# Nanobody substitutions at the surface of a Phycisphaerales monooxygenase

A loop proline is the most distinctive residue of this site on the antibiotic biosynthesis monooxygenase from a Phycisphaerales bacterium. The starting nanobody surrounds it with aromatic and aliphatic side chains, while its CDR3 extends across neighbouring strands and helices. All structures and binding effects described here come from computation, not measurement.

Target sequence: MPAAFDFMAPSVSLHLRIRLAPGRRDDFFAFLREAIPFYESPGGIRIELLANSADDHRFIEVVHYATERAYELDQKRVSDDPTMKQFLARWRSFLAEPPIVETYRRHTT

Starting nanobody: QVQLVESGGGLVQAGGSLRLSCAASGFAVIDALMAWYRQAPGKEREWVAAIVDEGGTTKYADSVKGRFTISRDNAKNTVYLQMNSLKPEDTAVYYCYVFRRLSYWGQGTQVTVSA

Modelled complex:
């Protein structure tokens, strides 16, 4: 509970900047409703979707990890879990072009 | 450790052809989105071609459609970009790119197309 509790201050955040293929918006949203529970199921992971104000096919999917360990375990799941691989393959099928990915870590000022 | 090593760049006359290779290690290319990007001097890096799924679905930027072909050899864990009918505006450093959850870039290979 405590690690999942602190998503206002995640240790690591992935920004997955995407453009959806024409006509795939509603299918993508339906897919995410199915996939996000699976993505978040180990705990310490929260996903949100940011919509671009000017282009309704551009989004940033943000993956927040409560701790560095949650991030490391998710990377291992990408490599080792057949179900995760299937979800990520489906996720990729909605894109018009490859995603642009940036990784951010919490920085205190 | 994810690594991408591009090769096959060089100098070619307009109208000519080149084939770029991207040897991947640390993951299986069939499990990933593999792509080529390019960056001309003074310009932003732009997407060129991708192979997006296990089934080998390909996608192309409009500027290269019909001239470039991306392909994948799963046994060699290598991705290729066949570039035909090259134009001077195709001159750029070409980068191999991989996405599974994180993304990684190769060091790039220079392609120069002379008039």
């Amino acid at each position: 509970m405590p690690a999942a509790f602190d998503f206002m201050a995640p240790s690591v955040s992935l920004h997955l900047r995407i453009r959806l293929a024409p006509g795939r918006r509603d299918d993508f949203f339906a897919f995410l409703r199915e996939a996000i529970p699976f993505y978040e199921s180990p705990g310490g992971i929260r996903i949100e979707l940011l919509a671009n104000s000017a282009d309704d096919h551009r989004f940033i999917e943000v993956v927040h990890y409560a701790t560095e360990r949650a991030y490391e375990l998710d990377q291992k799941r990408v490599s080792d879990d057949p179900t995760m691989k299937q979800f990520l393959a489906r996720w990729r099928s909605f894109l018009a072009e490859p995603p642009i990915v940036e990784t951010y870590r919490r920085h205190t000022t | 450790q994810v690594q991408l090593v591009e090769s096959g760049g060089g100098l070619v006359q307009a109208g000519g052809s080149l084939r770029l290779s991207c040897a991947a290690s640390g993951f299986a290319v069939i499990d990933a989105l593999m792509a080529w990007y390019r960056q001309a001097p003074g310009k932003e890096r732009e997407w060129v071609a991708a192979i997006v799924d296990e089934g080998g679905t390909t996608k192309y930027a409009d500027s290269v459609k019909g001239r470039f072909t991306i392909s994948r050899d799963n046994a060699k864990n290598t991705v290729y970009l066949q570039m035909n009918s090259l134009k001077p505006e195709d001159t750029a450093v070409y980068y191999c790119y991989v996405f599974r959850r994180l993304s990684y870039w190769g060091q790039g290979t220079q392609v120069t197309v002379s008039a």

Residues are numbered sequentially along each chain, not by an antibody scheme. The proline is target P98, and every substitution is in the binder. Each trial modifies the template, the best design so far, and is compared with it.

## Contacts with target K85, R92 and V101

Trial 1 makes D31Q in CDR1, replacing an aspartate that forms a salt bridge with target K85 and a backbone hydrogen bond to target R92. For binding, D31Q is predicted to be very harmful. The variant has no reliable placement on the target, and losing the charge that pairs with the lysine is a plausible cause.

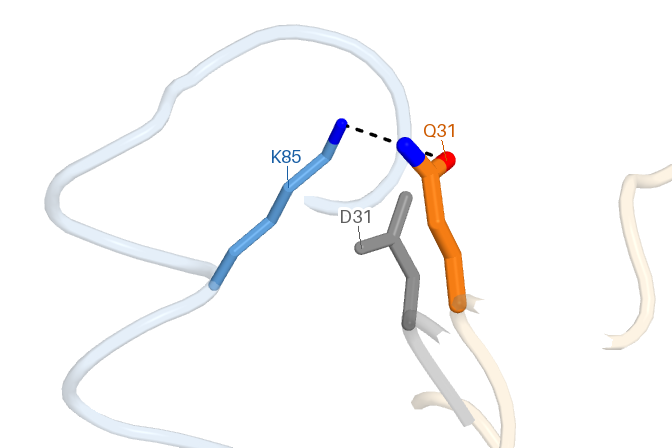
Binder D31Q beside target K85, with the old side chain in gray, the new one in orange and the target in blue. Dashes in these pictures mark polar contacts in a single prediction; the discussion ignores those that don't recur across predictions.

Trial 2 makes S103V in CDR3, where the serine rests against target V101. The predicted result is a gain in binding over the template. Valine keeps the same partner and probably offers it a better nonpolar match, although binder A35 loses contact with target P98, and binder L102 with target Y71. S103V is carried forward.

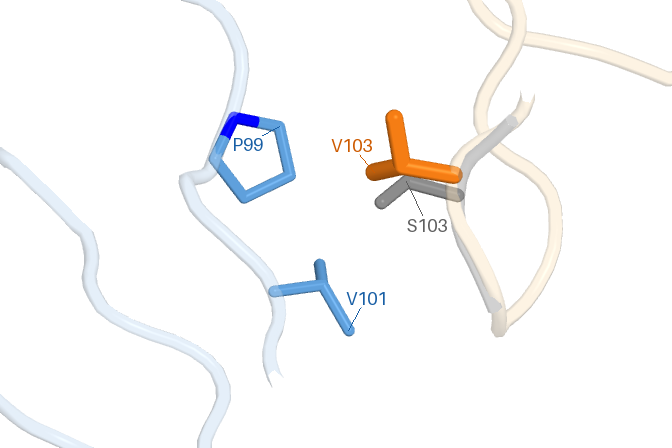
Binder S103V with target P99 and V101.

Trial 3 repeats D31Q on the new template, where the aspartate lies against target K85 and retains its salt bridge and backbone bond. Modelled binding drops. Glutamine preserves the backbone bond to target R92 but gives up both interactions with K85, which suggests that the negative charge matters.

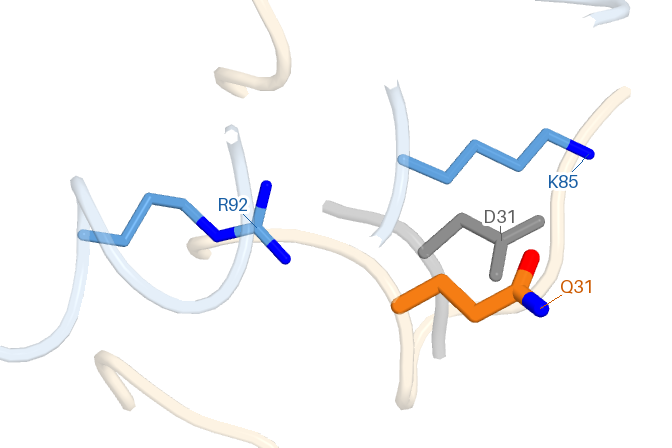
Binder D31Q with target K85 and R92.

## Around target P98

Trial 4 makes L33I in CDR1, where the leucine touches target R92 and P98. According to the model, L33I likely diminishes binding greatly, and no dependable complex emerges. Isoleucine is the same size as leucine but branches nearer the backbone, so shape may be the problem.

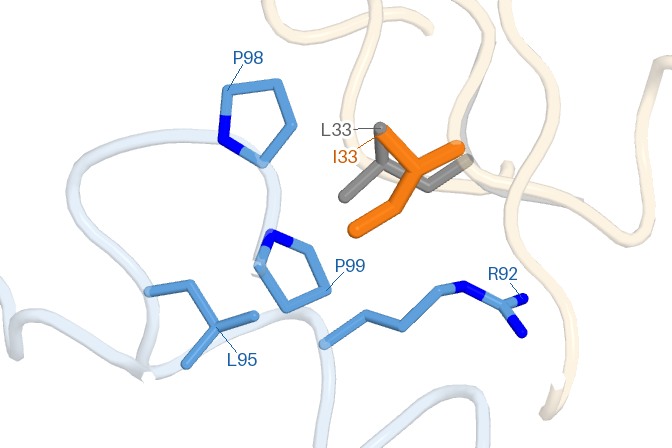
Binder L33I with target R92, L95, P98 and P99.

Trial 5 makes Y97R in CDR3. The tyrosine lies against target P98 and hydrogen-bonds to the backbone of target P99. The substitution is computed to be severely harmful to binding. The variant's position is uncertain, but a flexible, charged side chain is presumably a poor replacement for a ring beside proline.

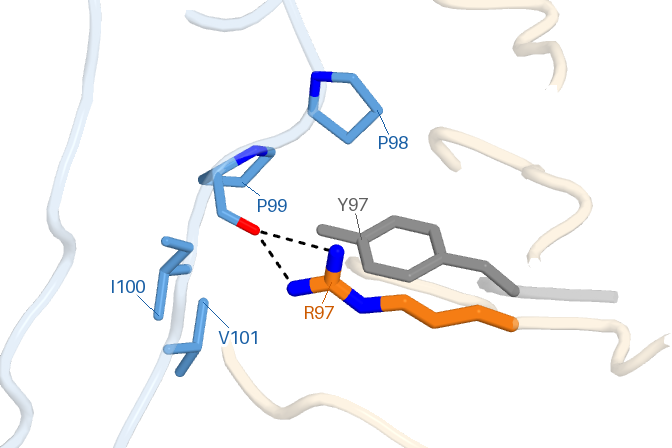
Binder Y97R with target P98, P99, I100 and V101.

Trial 6 makes L33F, again replacing the leucine that meets target R92 and P98. The modelled result is a large loss relative to the template. The nanobody cannot be placed with confidence, possibly because the ring crowds the site. Together with L33I, this suggests that hydrophobicity alone is insufficient here.

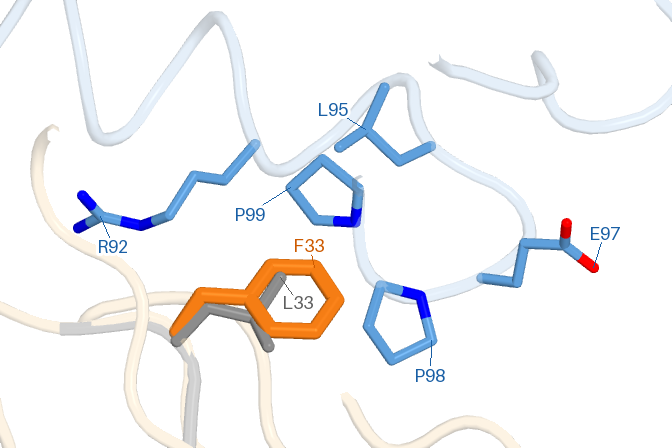
Binder L33F with target R92, L95, E97, P98 and P99.

Trial 7 makes Y97F, removing the hydroxyl from the tyrosine that contacts target P98 and bonds to the P99 backbone. Predicted binding holds steady. Phenylalanine stays against the proline without the hydrogen bond, so the ring appears to be the useful part. The template keeps tyrosine.

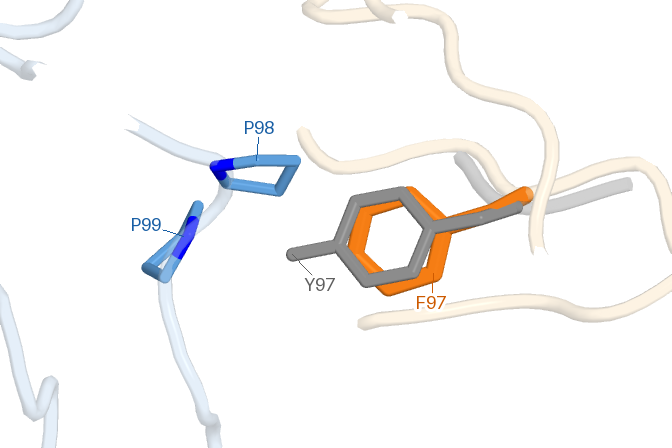
Binder Y97F with target P98 and P99.

## The target helices and adjoining strands

Trial 8 combines I30T and D31Q. Binder I30 has no persistent target contact, whereas D31 engages target K85 and R92. By the model's account, the pair likely diminishes binding. The threonine finds no partner, the glutamine only grazes K85 and R92, and binder R100 loses its hydrogen bond to target S79. D31Q alone is unfavorable on this template and could account for the decline.

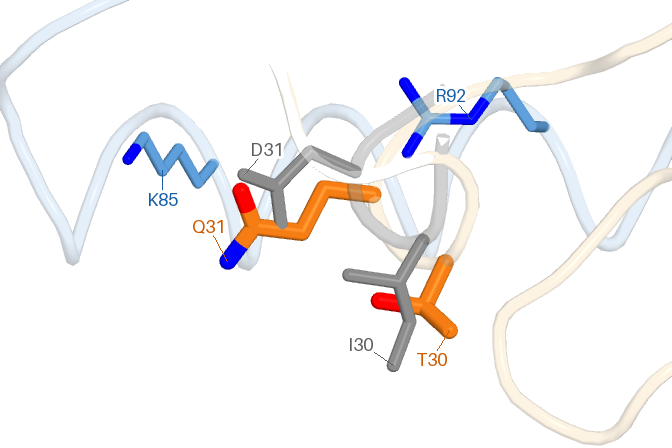
Binder I30T and D31Q with target K85 and R92.

Trial 9 makes F99T in CDR3, where the phenylalanine sits among target L16, W91, R92, P99 and V101. For predicted binding, F99T is essentially inconsequential. Threonine touches only target P99, and binder V52 loses its backbone bond to target R92. The contacts do not explain why so much packing can be spared. The template keeps phenylalanine.

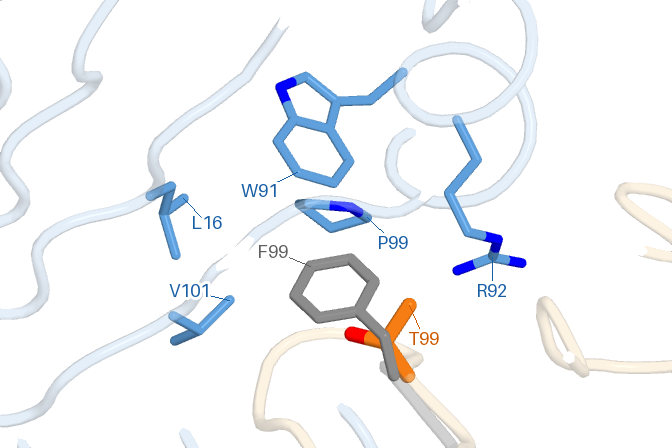
Binder F99T with target L16, W91, R92, P99 and V101.

Trial 10 makes D31T, replacing the aspartate that pairs with target K85 and bonds to R92. The computed result is a large loss of binding, with no well-defined complex. Threonine, like glutamine, is polar but neutral, which strengthens the inference that this position needs a carboxylate.

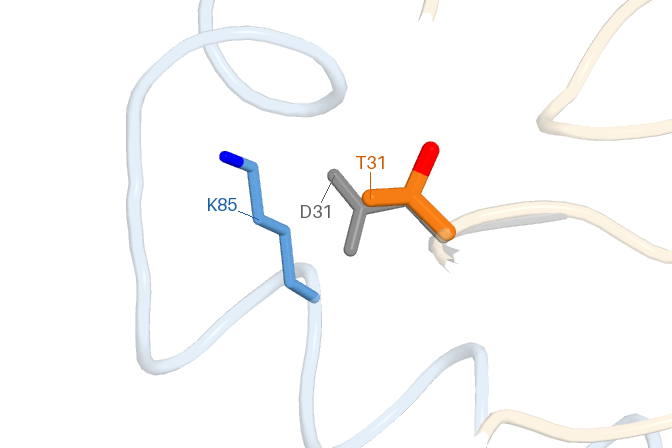
Binder D31T with target K85.

Trial 11 combines D31Y and L33F, whose original residues together contact target K85, R92 and P98. Binding drops steeply in the model, and the variant takes up no reliable position. Tyrosine cannot supply the salt bridge, but L33F alone gives a similar outcome, so the effect of D31Y cannot be separated.

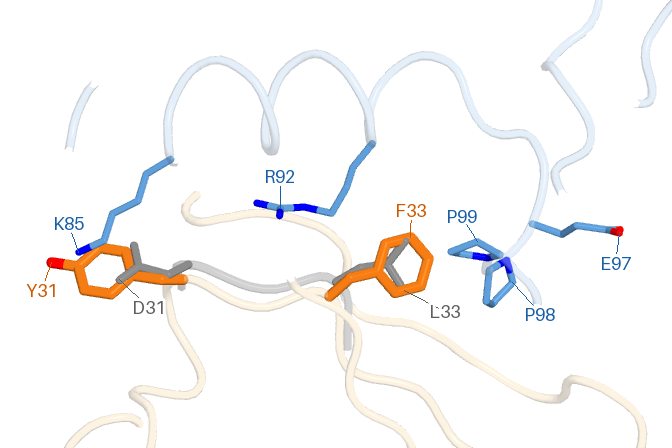
Binder D31Y and L33F with target K85, R92, E97, P98 and P99.

Trial 12 makes R100Y in CDR3, where the arginine lies along target V78 and hydrogen-bonds to target S79. The prediction is that R100Y likely weakens binding. Tyrosine keeps the valine contact but loses the bond, perhaps because a rigid ring cannot position its polar group as arginine does.

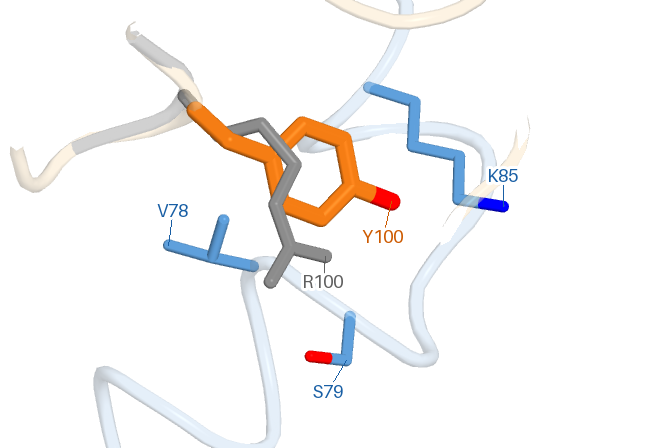
Binder R100Y with target V78, S79 and K85.

Trial 13 makes L102T in CDR3, replacing a leucine that rests on target Q75. The substitution is predicted to be of little consequence for binding. Threonine hydrogen-bonds to Q75 and touches target L14 and Y71, while binder R101 gains contact with target M84. These additions may only offset the loss of leucine's larger nonpolar surface. The template is unchanged.

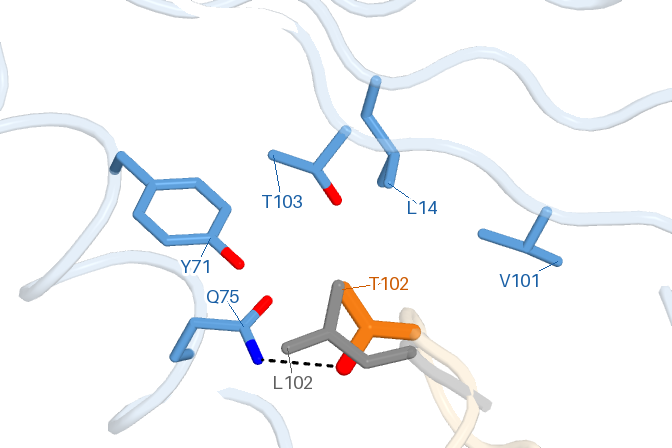
Binder L102T with target L14, Y71, Q75, V101 and T103.

Trial 14 combines I30T and L102N. The isoleucine has no stable partner, and the leucine touches target Q75. The modelled result is a gain over the template. Asparagine hydrogen-bonds to target Y71 and T103, binder R101 again reaches target M84, and binder T30 makes no lasting contact. An amide linking the target's helix and strand is a plausible explanation, although neither substitution is tested alone. Both are carried forward.

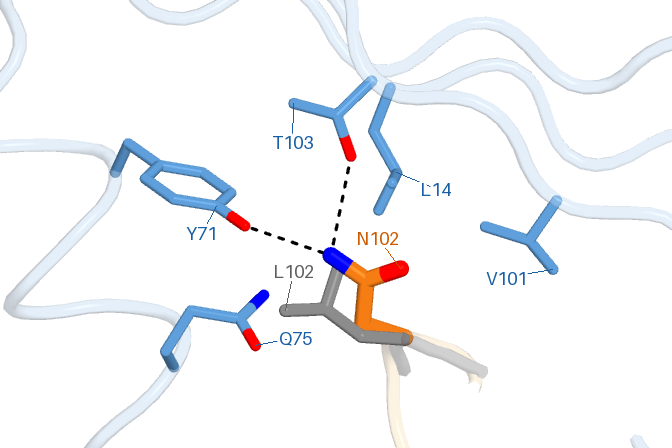
Binder L102N with target L14, Y71, Q75, V101 and T103.

Trial 15 combines F99R and R100S. The phenylalanine occupies the patch around target L16 and W91, and the arginine engages target V78 and S79. Computed binding falls sharply, and the bound arrangement is unresolved. A charge in a largely nonpolar patch, the shortening of binder residue 100, or both could be responsible.

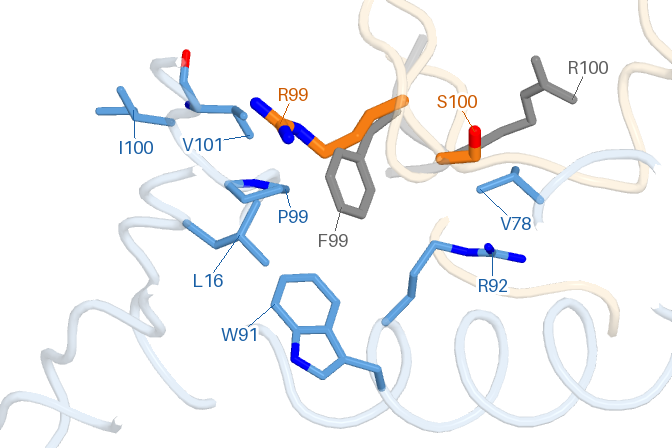
Binder F99R and R100S, laid onto the earlier design's pose, with target residues including L16, V78, W91 and R92.

## CDR2 and the target surface from A89 to V101

Trial 16 combines D53W in CDR2 with V103N in CDR3. The aspartate has no consistent target contact, and the valine meets target V101. From the model, the pair likely diminishes binding substantially. Tryptophan lies against target R92, while asparagine touches V101 and bonds to its backbone. However, binder V52 loses its backbone bond to R92, and binder Y97 its contact with target P98. The new contacts may come at the cost of the existing fit, though neither substitution can be singled out.

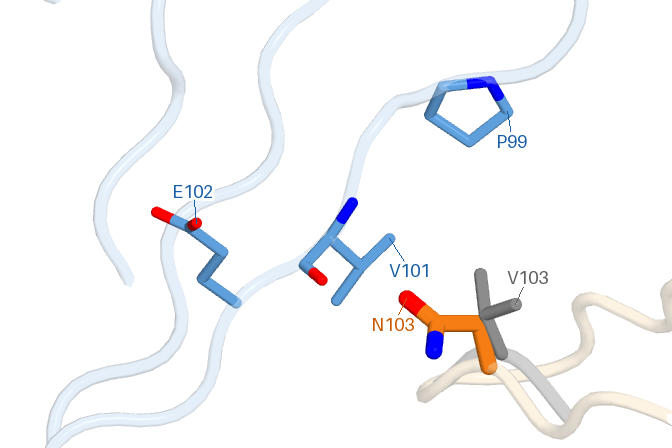
Binder V103N with target P99, V101 and E102.

Trial 17 makes G55S in CDR2, at a glycine with no sustained target contact. For binding, G55S is predicted to be highly beneficial. Serine has no regular partner either, but the interface rearranges. Binder D53 now touches target A89 and forms a salt bridge with target R92, and binder R100 gains a backbone bond to R92. Binder L33 and V52 give up their contacts with that arginine. Serine is less flexible than glycine and may favor a loop shape that presents D53 to the target. G55S is carried forward.

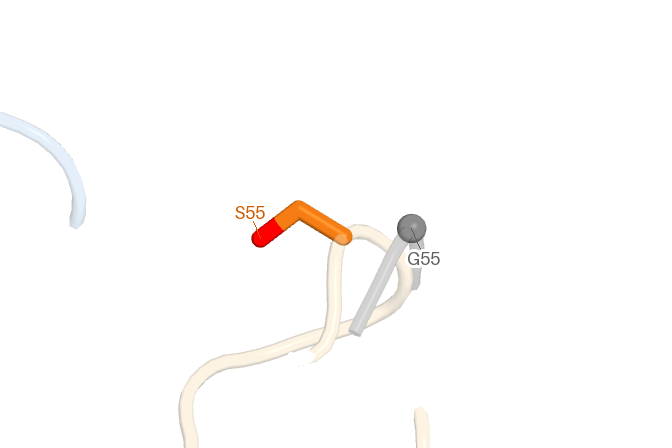
Binder G55S, with no target residue near enough to be drawn.

Trial 18 combines A35Y in CDR1 with F99L in CDR3. The alanine only brushes target P98, while the phenylalanine contacts target L16, W91, R92, P99 and V101. The predicted result is a large loss relative to the template, with no trustworthy placement. Because binder position 99 tolerates threonine on an earlier template, crowding by the tyrosine is a reasonable suspicion, but this trial does not isolate it.

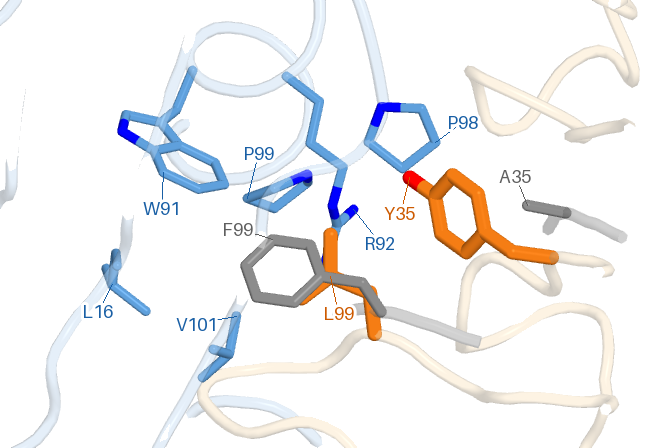
Binder A35Y and F99L with target L16, W91, R92, P98, P99 and V101.

Trial 19 makes K59W in CDR2, where the lysine hydrogen-bonds to the backbone of target L95. Modelled binding stays about level. Tryptophan spreads over target L95, A96, E97 and P98, apparently trading the bond for packing of similar value. The template keeps lysine.

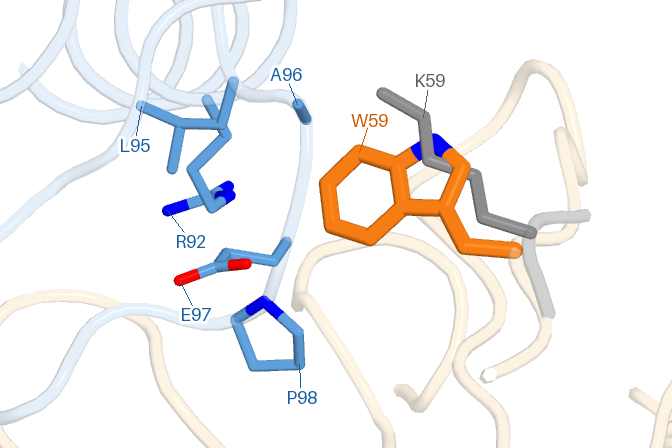
Binder K59W with target R92, L95, A96, E97 and P98.

## The interface as a whole

The best design is that of trial 17, which carries I30T, G55S, L102N and S103V. It is predicted to bind far better than the starting nanobody, and its interface is modelled with confidence.

Final nanobody: QVQLVESGGGLVQAGGSLRLSCAASGFAVTDALMAWYRQAPGKEREWVAAIVDESGTTKYADSVKGRFTISRDNAKNTVYLQMNSLKPEDTAVYYCYVFRRNVYWGQGTQVTVSA

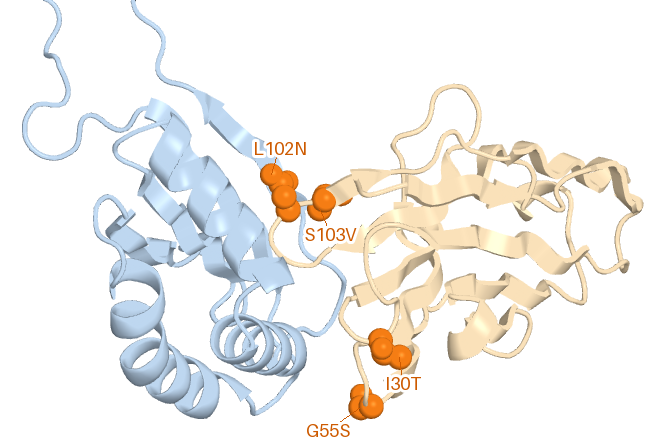
The whole final complex, with the target in pale blue, the binder in pale orange and side chains that differ from the start as orange spheres.

The predictions favor a binder that fits closely around target P98, with leucine at binder position 33 and an aromatic ring at 97, alongside binder Y37, W47 and A50. They also favor acidic partners for the target's basic helix, with binder D31 facing K85 and binder D53 facing R92. Serine at binder position 55 appears to support the latter pairing indirectly.

In the binder's CDR3, the computed preferences are arginine at 100, valine at 103 against target V101, and asparagine at 102 near target Y71 and T103, the last tested only together with T30. Binder R101 pairs with target D74 but is never varied. Contact area alone is a poor guide, since neither the extra packing of K59W nor the reduced packing of F99T appreciably changes predicted binding.

The predictions argue against neutralizing binder position 31, changing the branching or bulk at 33, replacing the ring at 97 with arginine, or putting tyrosine at 100. They also disfavor F99R with R100S, D53W with V103N, and A35Y with F99L, although these are assessed only as pairs.